A Minibinder Against a GIY-YIG Domain, Residue by Residue

The target is a GIY-YIG domain-containing protein from Gammaproteobacteria, and the binder is a designed chain of 94 residues. All structures here are computed, and each change in binding reflects how a structure prediction model rated that variant's interface; nothing was measured.

Target sequence: MTTALYKFREGIPVFEQAINQLFEARPFVLGEADPPTNIGVYALFYDGALKYIGEAKGRKGLRDRLLSKHLSGDDNHTMQRVFMSKYPDRTDRRNFIKKNVSAKWLVMECPDTVSAVERLLIWALKPEWNNT

Starting design: MSYPSLIGFSFKGLSEKEAEEKFKRLAKKYDGEVVLIRFKESGRVFVQKFNRDTSEEEKKKLAEQFAELSGLPVTLYYTAKDGKIKVKEFKPKQ

Predicted structure:
Amino acid sequence: MTTALYKFREGIPVFEQAINQLFEARPFVLGEADPPTNIGVYALFYDGALKYIGEAKGRKGLRDRLLSKHLSGDDNHTMQRVFMSKYPDRTDRRNFIKKNVSAKWLVMECPDTVSAVERLLIWALKPEWNNT
Amino acid sequence: MSYPSLIGFSFKGLSEKEAEEKFKRLAKKYDGEVVLIRFKESGRVFVQKFNRDTSEEEKKKLAEQFAELSGLPVTLYYTAKDGKIKVKEFKPKQ
């Protein structure tokens, strides 16, 4: 068995655990979510469907991504763009998102694993909002 | 409301002594609510915090799954009910 294949096989159960725990996590609508400042991966759900896979690796971690960047960011952020035409007023749009988009997240320790899980999930699932 | 479990996977291989030392620090930090799984040959480690209700049986099943899915032997480090650190090997079935 080659060194590369050997190291890939070690990763298989790690990715399985990460994916299972992310999708088995309790969901929270964004208006009720209290994510930690840890790094990790997250998933956004709307209308009963997975819409987005993302990562948080910055200093403010999952909290910043879920509550600051997606809710309070400028008009270029994914959720803001998705709902702009239906809710052109920023306050109305934020209130709608807070009540109607939910999140699941997984706290992680290693930034390289965060990136790998995010990219694997986007590649495998092709969530609608990751392509807009 | 509790957070999802913490997952860490290190690309750096650790010796058995280094892994035990790392586990002791993590167990102290997380009140024994953590496991460490070490791949025997590479020394790479997986760390996971569990919710406090997770049984020893569930922790051992995780290590069994790691051995089976990877096809590689692993060592599980965990804290038993009596507070003692336990070390157990798991090998994939033939």
């Amino acid at each position: 068995m080659t060194t590369a294949l050997y190291k890939f096989r070690e990763g298989i159960p790690v990715f399985e655990q990460a994916i299972n725990q992310l999708f088995e996590a309790r969901p929270f609508v964004l208006g009720e979510a209290d994510p930690p400042t840890n790094i990790g991966v997250y998933a956004l759900f709307y209308d009963g469907a997975l819409k987005y896979i993302g990562e948080a690796k910055g200093r403010k971690g999952l909290r910043d991504r879920l509550l600051s960047k997606h809710l309070s960011g400028d008009d270029n952020h994914t959720m803001q763009r998705v709902f702009m035409s239906k809710y052109p007023d920023r306050t109305d749009r934020r209130n709608f998102i807070k009540k109607n988009v939910s999140a699941k997240w997984l706290v992680m320790e290693c930034p390289d694993t965060v990136s790998a899980v995010e990219r694997l999930l986007i590649w495998a699932l092709k969530p609608e909002w990751n392509n807009t | 409301m509790s957070y999802p479990s913490l997952i860490g996977f290190s690309f750096k291989g650790l010796s058995e002594k280094e892994a035990e030392e790392k586990f002791k620090r993590l167990a102290k930090k997380y009140d024994g609510e953590v496991v460490l799984i070490r791949f025997k040959e590479s020394g790479r480690v997986f760390v996971q915090k569990f919710n406090r209700d997770t049984s020893e049986e569930e922790k051992k099943k995780l290590a069994e799954q790691f051995a089976e899915l990877s096809g590689l032997p692993v060592t599980l480090y965990y804290t038993a009910k009596d507070g003692k650190i336990k070390v157990k090997e798991f090998k994939p079935k033939q």

The starting design sat against a helical stretch of the target running roughly from Tyr6 to Gln21, and against a neighboring strand and loop, Leu106 to Cys110. The binder's first strand lay along the latter, where the backbone of its Ile7 hydrogen-bonded with the backbone of the target's Val107 and Glu109. Binder residues Phe9, Phe46 and Phe66 met the target's Val14, with Pro13 and Gln17 close by. Around this greasy patch were polar contacts: the binder's Arg44 formed a salt bridge with the target's Glu10, and its Gln48 hydrogen-bonded to the target's Gln21.

The first candidate carried two mutations, aspartate in place of Phe39 and tyrosine in place of Phe66. Phe39, on the second strand, lay against the target's Glu10; Phe66, on the second helix, covered Pro13, Val14 and Gln17. The predicted effect was strongly negative, and the starting design remained the current lead. The model could not place either new side chain with confidence. Aspartate would bring negative charge toward the target's Glu10, a likely problem, but the two mutations cannot be separated.

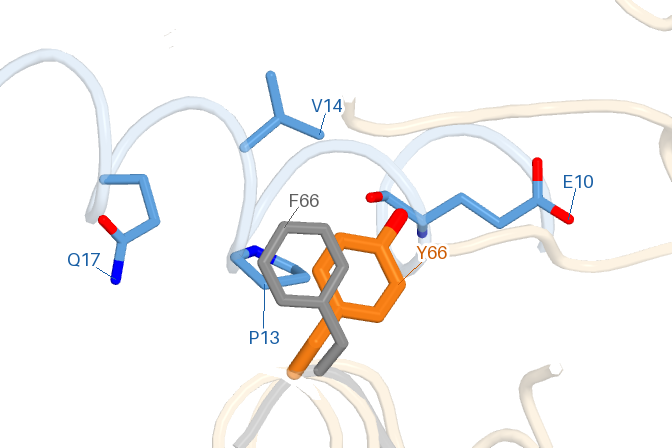
Tyrosine in place of the binder's Phe66, laid onto the earlier design's pose, near the target's Glu10, Pro13, Val14 and Gln17, with the old side chain gray, the new one orange and the target's residues blue. Dashes in these pictures mark polar contacts in a single prediction; the discussion ignores those that don't recur across predictions.

Next came glutamate in place of Ser10, a first-strand residue with no steady contact to the target. This candidate came out ahead in the prediction and became the current lead. Glu10 itself still had no steady partner, but the binder's Gln48 now also hydrogen-bonded to the target's Gln17. Why a change at position 10 should bring this about is not clear from the contacts.

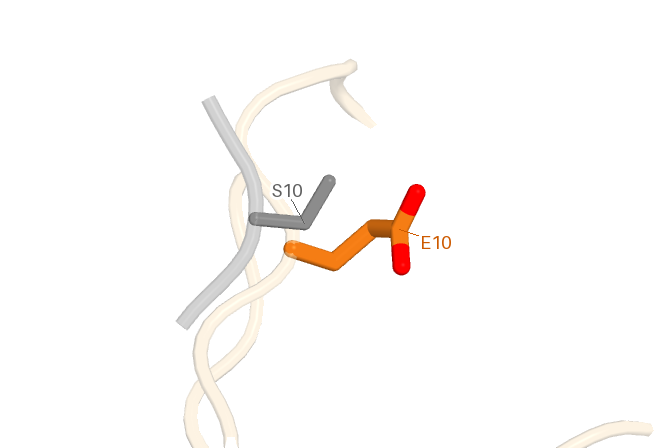
Glutamate in place of the binder's Ser10, with no target residue close enough to be drawn.

The third candidate combined valine in place of Phe9 with lysine in place of Leu72. Phe9 rested on the target's Val14, and Leu72, in a loop, on Tyr6 and Glu10. The pair was predicted to weaken binding greatly, so the lead stood. Yet Lys72 gained a salt bridge with the target's Glu10 and a hydrogen bond to the backbone of Tyr6, while Val9 still met Val14. The smaller valine probably covers less surface than phenylalanine, though the contacts alone do not settle the matter.

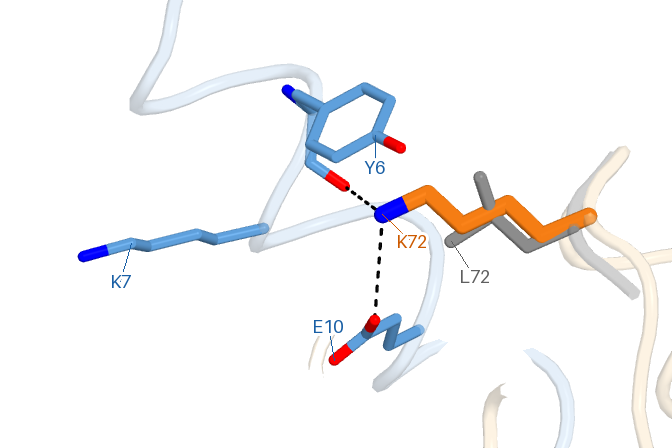
Lysine in place of the binder's Leu72, near the target's Tyr6, Lys7 and Glu10.

The fourth candidate had a single mutation, histidine in place of Gln48. On the third strand, Gln48 hydrogen-bonded to the target's Gln17 and Gln21. The candidate fell far behind in the prediction, leaving the lead unchanged, and His48 had no reliable modelled position. Histidine is also polar, so polarity alone evidently does not suffice here; its different shape may not suit the two glutamines.

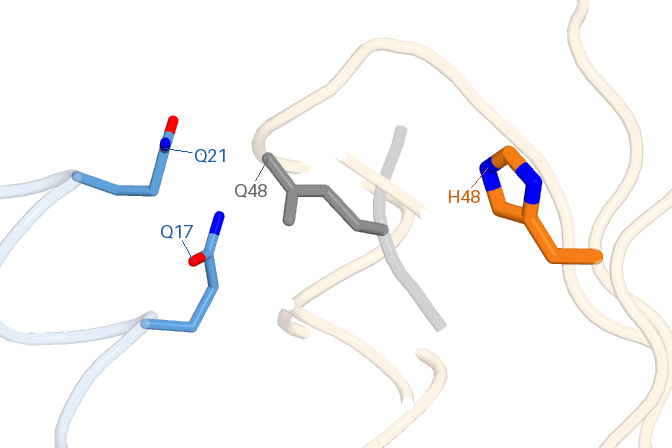
Histidine in place of the binder's Gln48, laid onto the earlier design's pose, near the target's Gln17 and Gln21.

Leucine in place of Ile7 and tryptophan in place of Phe66 were tried together. Ile7 touched the target's Ala18 and Leu106 and held the backbone hydrogen bonds with Val107 and Glu109; Phe66 covered Pro13 and Val14. The predicted effect was negative and large, and the lead was kept. Trp66 still reached Pro13 and Val14, but Leu7 was left with only a faint contact to Glu109, and the neighboring Leu6 lost its own contacts. The loss of the strand's backbone bonds probably mattered, whichever mutation caused it.

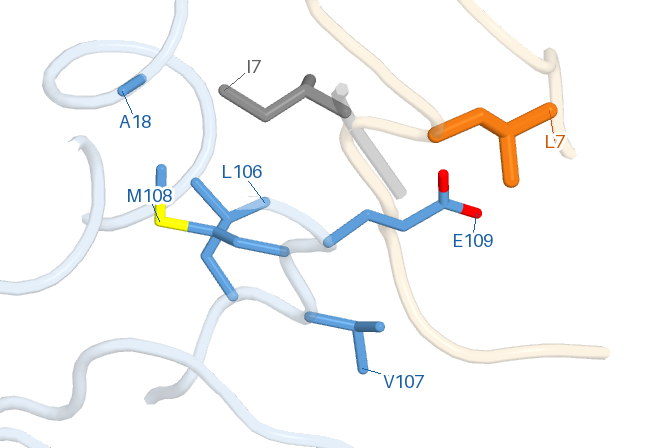
Leucine in place of the binder's Ile7, near the target's Ala18, Leu106, Val107, Met108 and Glu109.

Tyrosine in place of Gly8 was tested alone. Gly8, on the first strand, made only slight contact with the target's Glu109. This candidate, too, was predicted to weaken binding by a wide margin, and it was not carried forward. Tyr8 could not be placed confidently. Glycine has no side chain, so the likeliest reason is that a large ring does not fit where the strand runs close to the target.

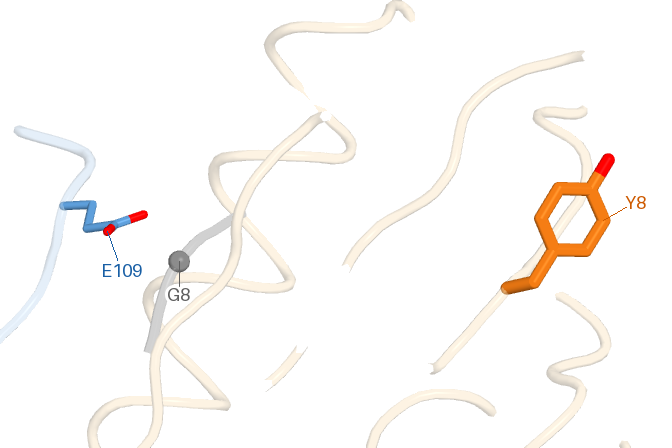
Tyrosine in place of the binder's Gly8, laid onto the earlier design's pose, near the target's Glu109.

The seventh candidate paired lysine in place of Leu6 with leucine in place of Phe66. Leu6 lay against the target's Val107 and Glu109, and Phe66 against Pro13 and Val14. It came out far behind, with neither residue confidently placed, and the lead did not change. Lysine could in principle attract Glu109, but its charge suits Val107 poorly, and Leu66 gives up an aromatic ring. Either change, or both, may be at fault.

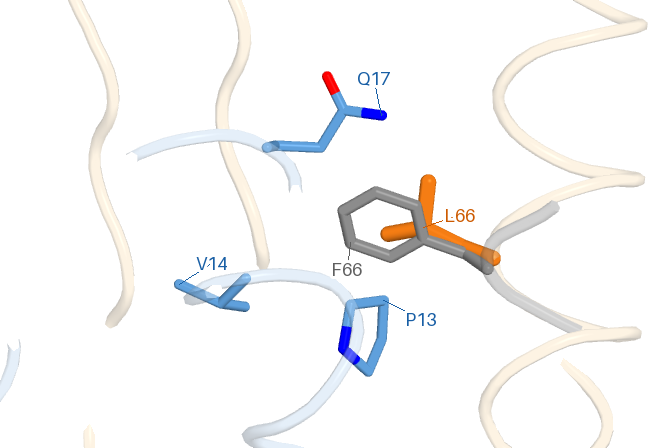
Leucine in place of the binder's Phe66, near the target's Pro13, Val14 and Gln17.

Leucine in place of Tyr3 and lysine in place of Gln65 followed. Neither old residue had a steady contact with the target. The pair was predicted to strengthen binding and became the current lead. Lys65, on the second helix, formed a salt bridge with the target's Glu16, a natural match of opposite charges and a plausible source of the gain, although Leu3 arrived with it. Phe39 also reached Val14, and the backbone of Ser42 hydrogen-bonded to the target's Glu10.

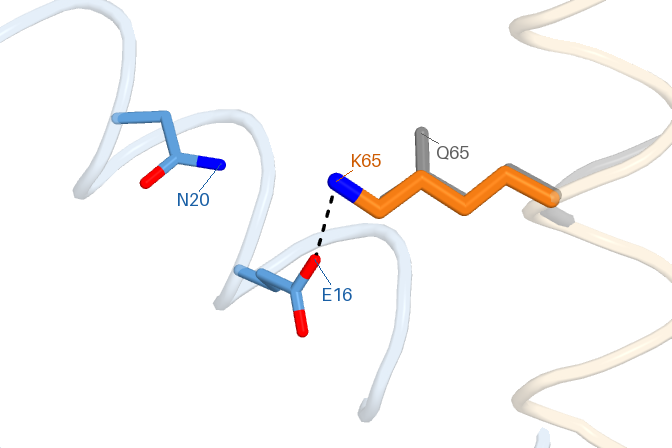
Lysine in place of the binder's Gln65, near the target's Glu16 and Asn20.

The ninth candidate put aspartate in place of the binder's own Glu16, which lies away from the target, and isoleucine in place of Leu72, which touched the target's Tyr6 and Glu10. The prediction barely moved, and the lead was retained. Ile72 kept both contacts, as might be expected of a greasy side chain of the same size, and Asp16 was as remote as its predecessor.

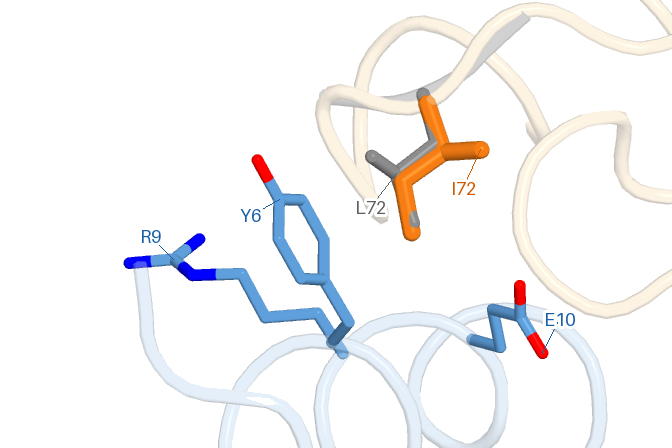
Isoleucine in place of the binder's Leu72, near the target's Tyr6, Arg9 and Glu10.

Three mutations then came together: phenylalanine in place of Leu6, glutamate in place of Phe11, and isoleucine in place of Leu72. Leu6 lay on the target's Val107 and Glu109, Phe11 on Asp112, and Leu72 on Tyr6 and Glu10. The trio came out ahead in the prediction and became the current lead. Phe6 and Ile72 kept the contacts of the residues they replaced, while Glu11 sat near Asp112, a pairing of like charges that would not be expected to help. The larger Phe6 may offer more greasy surface, but the gain cannot be assigned to any one mutation.

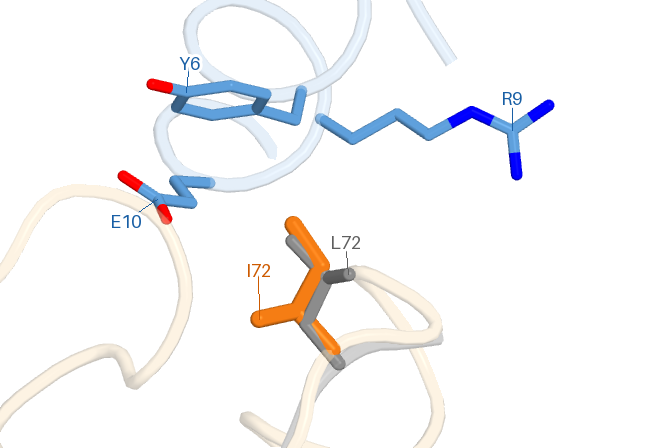
Isoleucine in place of the binder's Leu72, near the target's Tyr6, Arg9 and Glu10.

Glutamine in place of Ser5 and alanine in place of Ser70 made up the next candidate. Ser5 only grazed the target's Val107, and Ser70 lay on Pro13. The predicted effect was negative, so the lead remained. Gln5 gained a hydrogen bond to the target's Gln21 and Ala70 stayed on Pro13, but the backbone of Phe9 lost its hydrogen bond to Thr113. These contacts point both ways and do not fully explain the result.

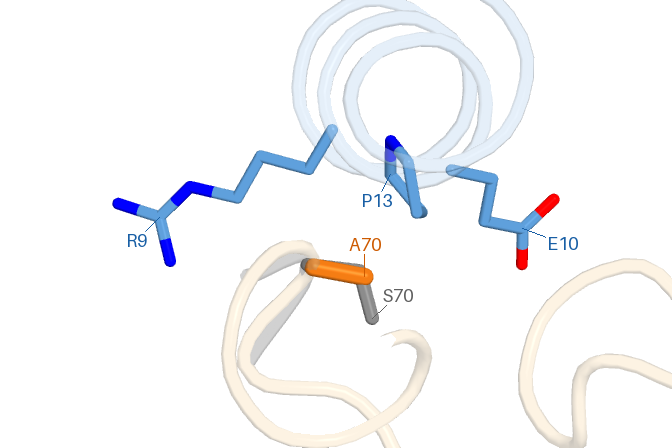
Alanine in place of the binder's Ser70, near the target's Arg9, Glu10 and Pro13.

In the twelfth candidate, valine in place of Leu62 accompanied leucine in place of Ile72. Leu62, on the second helix, lay on the target's Gln17, and Ile72 on Tyr6 and Glu10. The candidate came out behind, and the lead was unchanged. Val62, being shorter, hardly reached Gln17; Leu72 kept Tyr6 but not Glu10. Phe39 also lost Pro13 and Val14. The shorter side chain at 62 is a reasonable suspect, but not an isolated one.

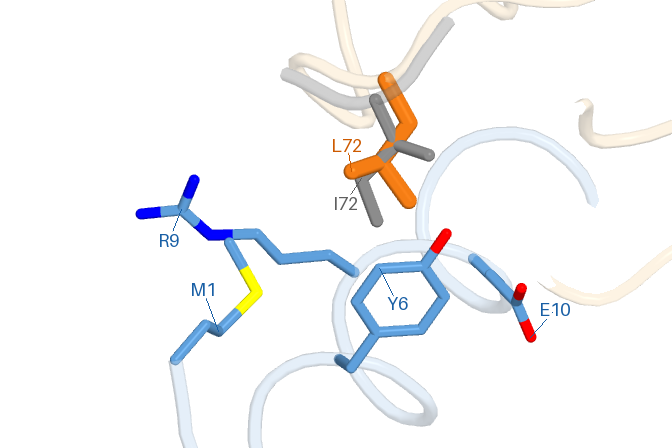
Leucine in place of the binder's Ile72, near the target's Met1, Tyr6, Arg9 and Glu10.

Isoleucine in place of Phe46 was a lone mutation. Phe46, on the third strand, covered the target's Val14 and Gln17. The variant was predicted to weaken binding greatly, and the lead held. Ile46 kept Val14 but lost Gln17, as did Leu62 nearby, and the backbone bond from Phe9 to Thr113 disappeared. Isoleucine is greasy but smaller and not aromatic, so it probably leaves part of this surface uncovered.

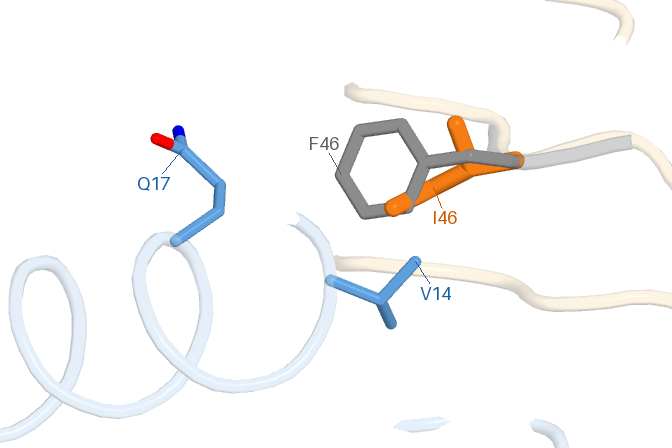
Isoleucine in place of the binder's Phe46, near the target's Val14 and Gln17.

Another double candidate had leucine in place of Phe39 and isoleucine in place of Gln48. Phe39 touched the target's Glu10, Pro13 and Val14; Gln48 hydrogen-bonded to Gln17 and Gln21. It fell far behind in the prediction and was set aside, with no dependable position for either residue. An isoleucine side chain cannot hydrogen-bond, which likely leaves the two glutamines poorly served, but the part played by Leu39 is unknown.

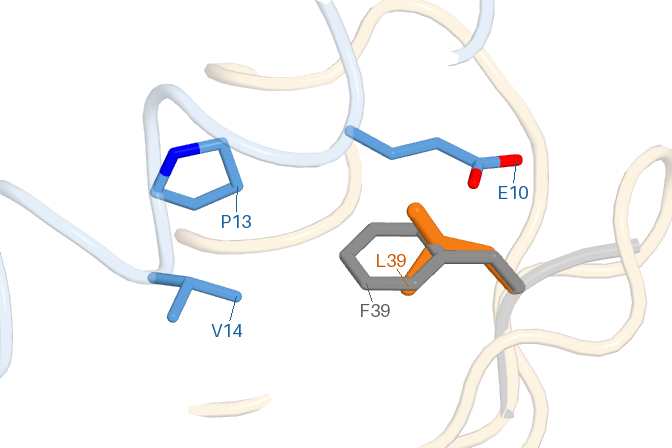
Leucine in place of the binder's Phe39, laid onto the earlier design's pose, near the target's Glu10, Pro13 and Val14.

Then came a triple: aspartate in place of the binder's Glu10, glutamine in place of Arg44, and arginine in place of Ser70. In the current lead, Glu10 lay on the target's Cys110, Arg44 bridged to the target's Glu10 and hydrogen-bonded to the backbone of Lys7, and Ser70 met Pro13. The predicted effect was heavily negative; the lead stayed, and none of the three new residues was confidently placed. Glutamine is uncharged and cannot replace the salt bridge, a probable contributor among three.

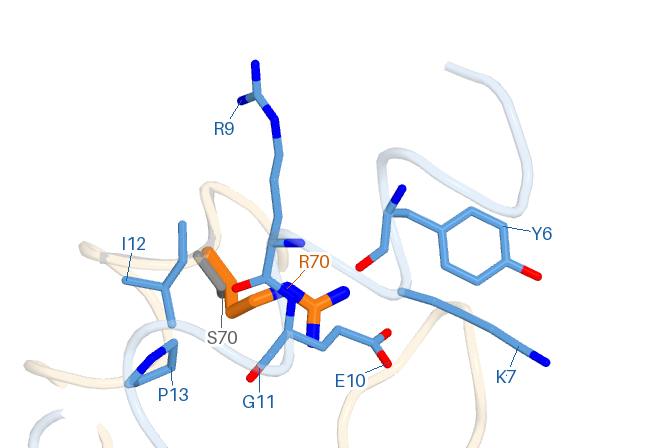
Arginine in place of the binder's Ser70, laid onto the earlier design's pose, near the target's Tyr6, Lys7, Arg9, Glu10, Gly11, Ile12 and Pro13.

The sixteenth candidate joined tyrosine in place of Phe9, alanine in place of the binder's Glu10, and valine in place of Ile72. Phe9 lay on the target's Val14, with its backbone bonded to Thr113; Glu10 lay on Cys110; Ile72 touched Tyr6 and Glu10. Binding was predicted to weaken by a large margin, and the lead was kept. Tyr9 still met Val14 but lost the Thr113 bond, Ala10 touched nothing steadily, and Val72 reached only Tyr6. The smaller side chains at 10 and 72 probably cover less, but the shares are unknown.

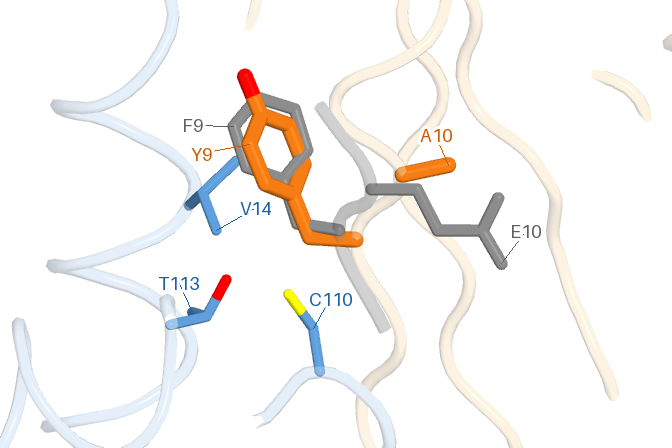
Tyrosine in place of the binder's Phe9 and alanine in place of its Glu10, near the target's Val14, Cys110 and Thr113.

Three phenylalanines changed at once in the following candidate: leucine in place of Phe6, glycine in place of Phe9, and tyrosine in place of Phe66. They covered, in turn, the target's Val107 and Glu109; Val14; and Pro13, Val14 and Gln17. The candidate came out far behind, the lead was untouched, and none of the replacements had a trustworthy position. Glycine removes a whole side chain facing Val14, a likely part of the loss.

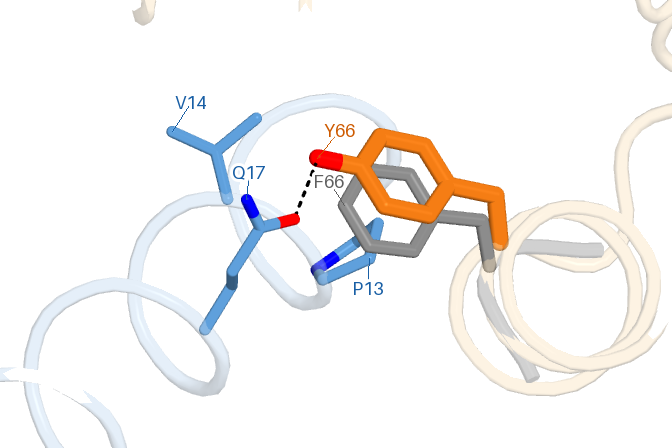
Tyrosine in place of the binder's Phe66, near the target's Pro13, Val14 and Gln17.

Leucine in place of Phe6 returned, this time with serine in place of Phe9. The old pair lay on Val107 and Glu109, and on Val14. Again the predicted effect was negative and large, and the lead did not change. Leu6 shifted to the target's Ala18, and Ser9 made only a trace of contact with Thr113. Small, polar serine is a poor substitute for a ring against valine, which may explain much of the drop.

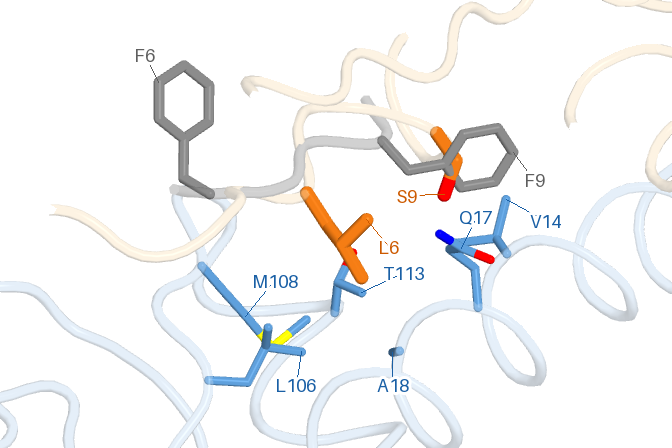
Leucine in place of the binder's Phe6 and serine in place of its Phe9, with the old binder laid onto the new pose, near the target's Val14, Gln17, Ala18, Leu106, Met108 and Thr113.

Aspartate in place of the binder's Glu16 was also examined alone. Glu16 had no steady contact with the target. The prediction was essentially unchanged, and the lead stood. Asp16 made no steady contact either, and it keeps the same charge, so a neutral result is unsurprising.

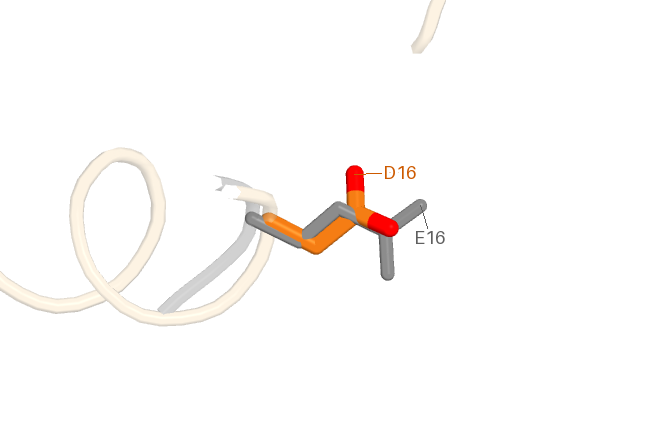
Aspartate in place of the binder's Glu16, with no target residue close enough to be drawn.

The overall best was therefore the candidate that brought in Phe6, Glu11 and Ile72, on top of the earlier Glu10, Leu3 and Lys65. It is predicted to bind far better than the starting design, with a confidently modelled interface.

Final design: MSLPSFIGFEEKGLSEKEAEEKFKRLAKKYDGEVVLIRFKESGRVFVQKFNRDTSEEEKKKLAEKFAELSGIPVTLYYTAKDGKIKVKEFKPKQ

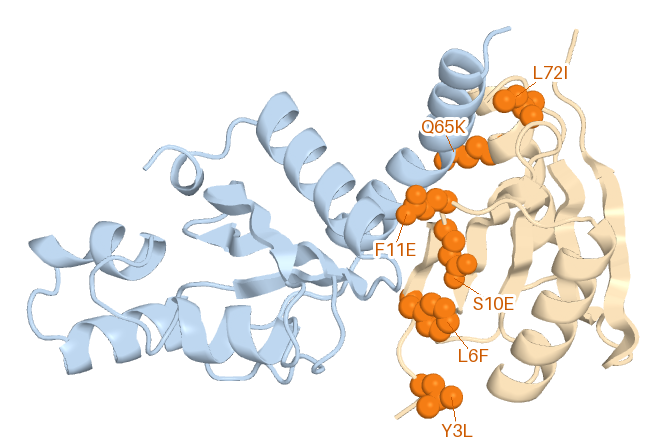
The whole final complex, with the target pale blue, the binder pale orange, and the side chains that differ from the start as orange spheres.

For this target, the predictions favor a binder with broad greasy side chains over Pro13, Val14 and Gln17. Phe46 has the clearest support, since isoleucine alone cost a great deal there. Phe9, Phe39 and Phe66 point the same way, but their replacements always came with other mutations. Beside the target's strand, the predictions favor Ile7 with its backbone bonds intact and glycine at 8, where a bulky side chain is best avoided. Phe6 is favored only as part of a successful trio. Gln48 suits the target's Gln17 and Gln21, and even histidine was a poor stand-in.

Charge seems to help where it meets its opposite: Arg44 with the target's Glu10, and Lys65 with its Glu16, though neither was isolated. Glutamate at the binder's position 10 helped by itself, for reasons the contacts leave open. Leucine or isoleucine serves at 72, while leucine at 62 and a small serine at 70 remain the safer choices, on evidence from combined mutations. Position 16 of the binder, away from the interface, tolerates aspartate or glutamate and offers little to gain.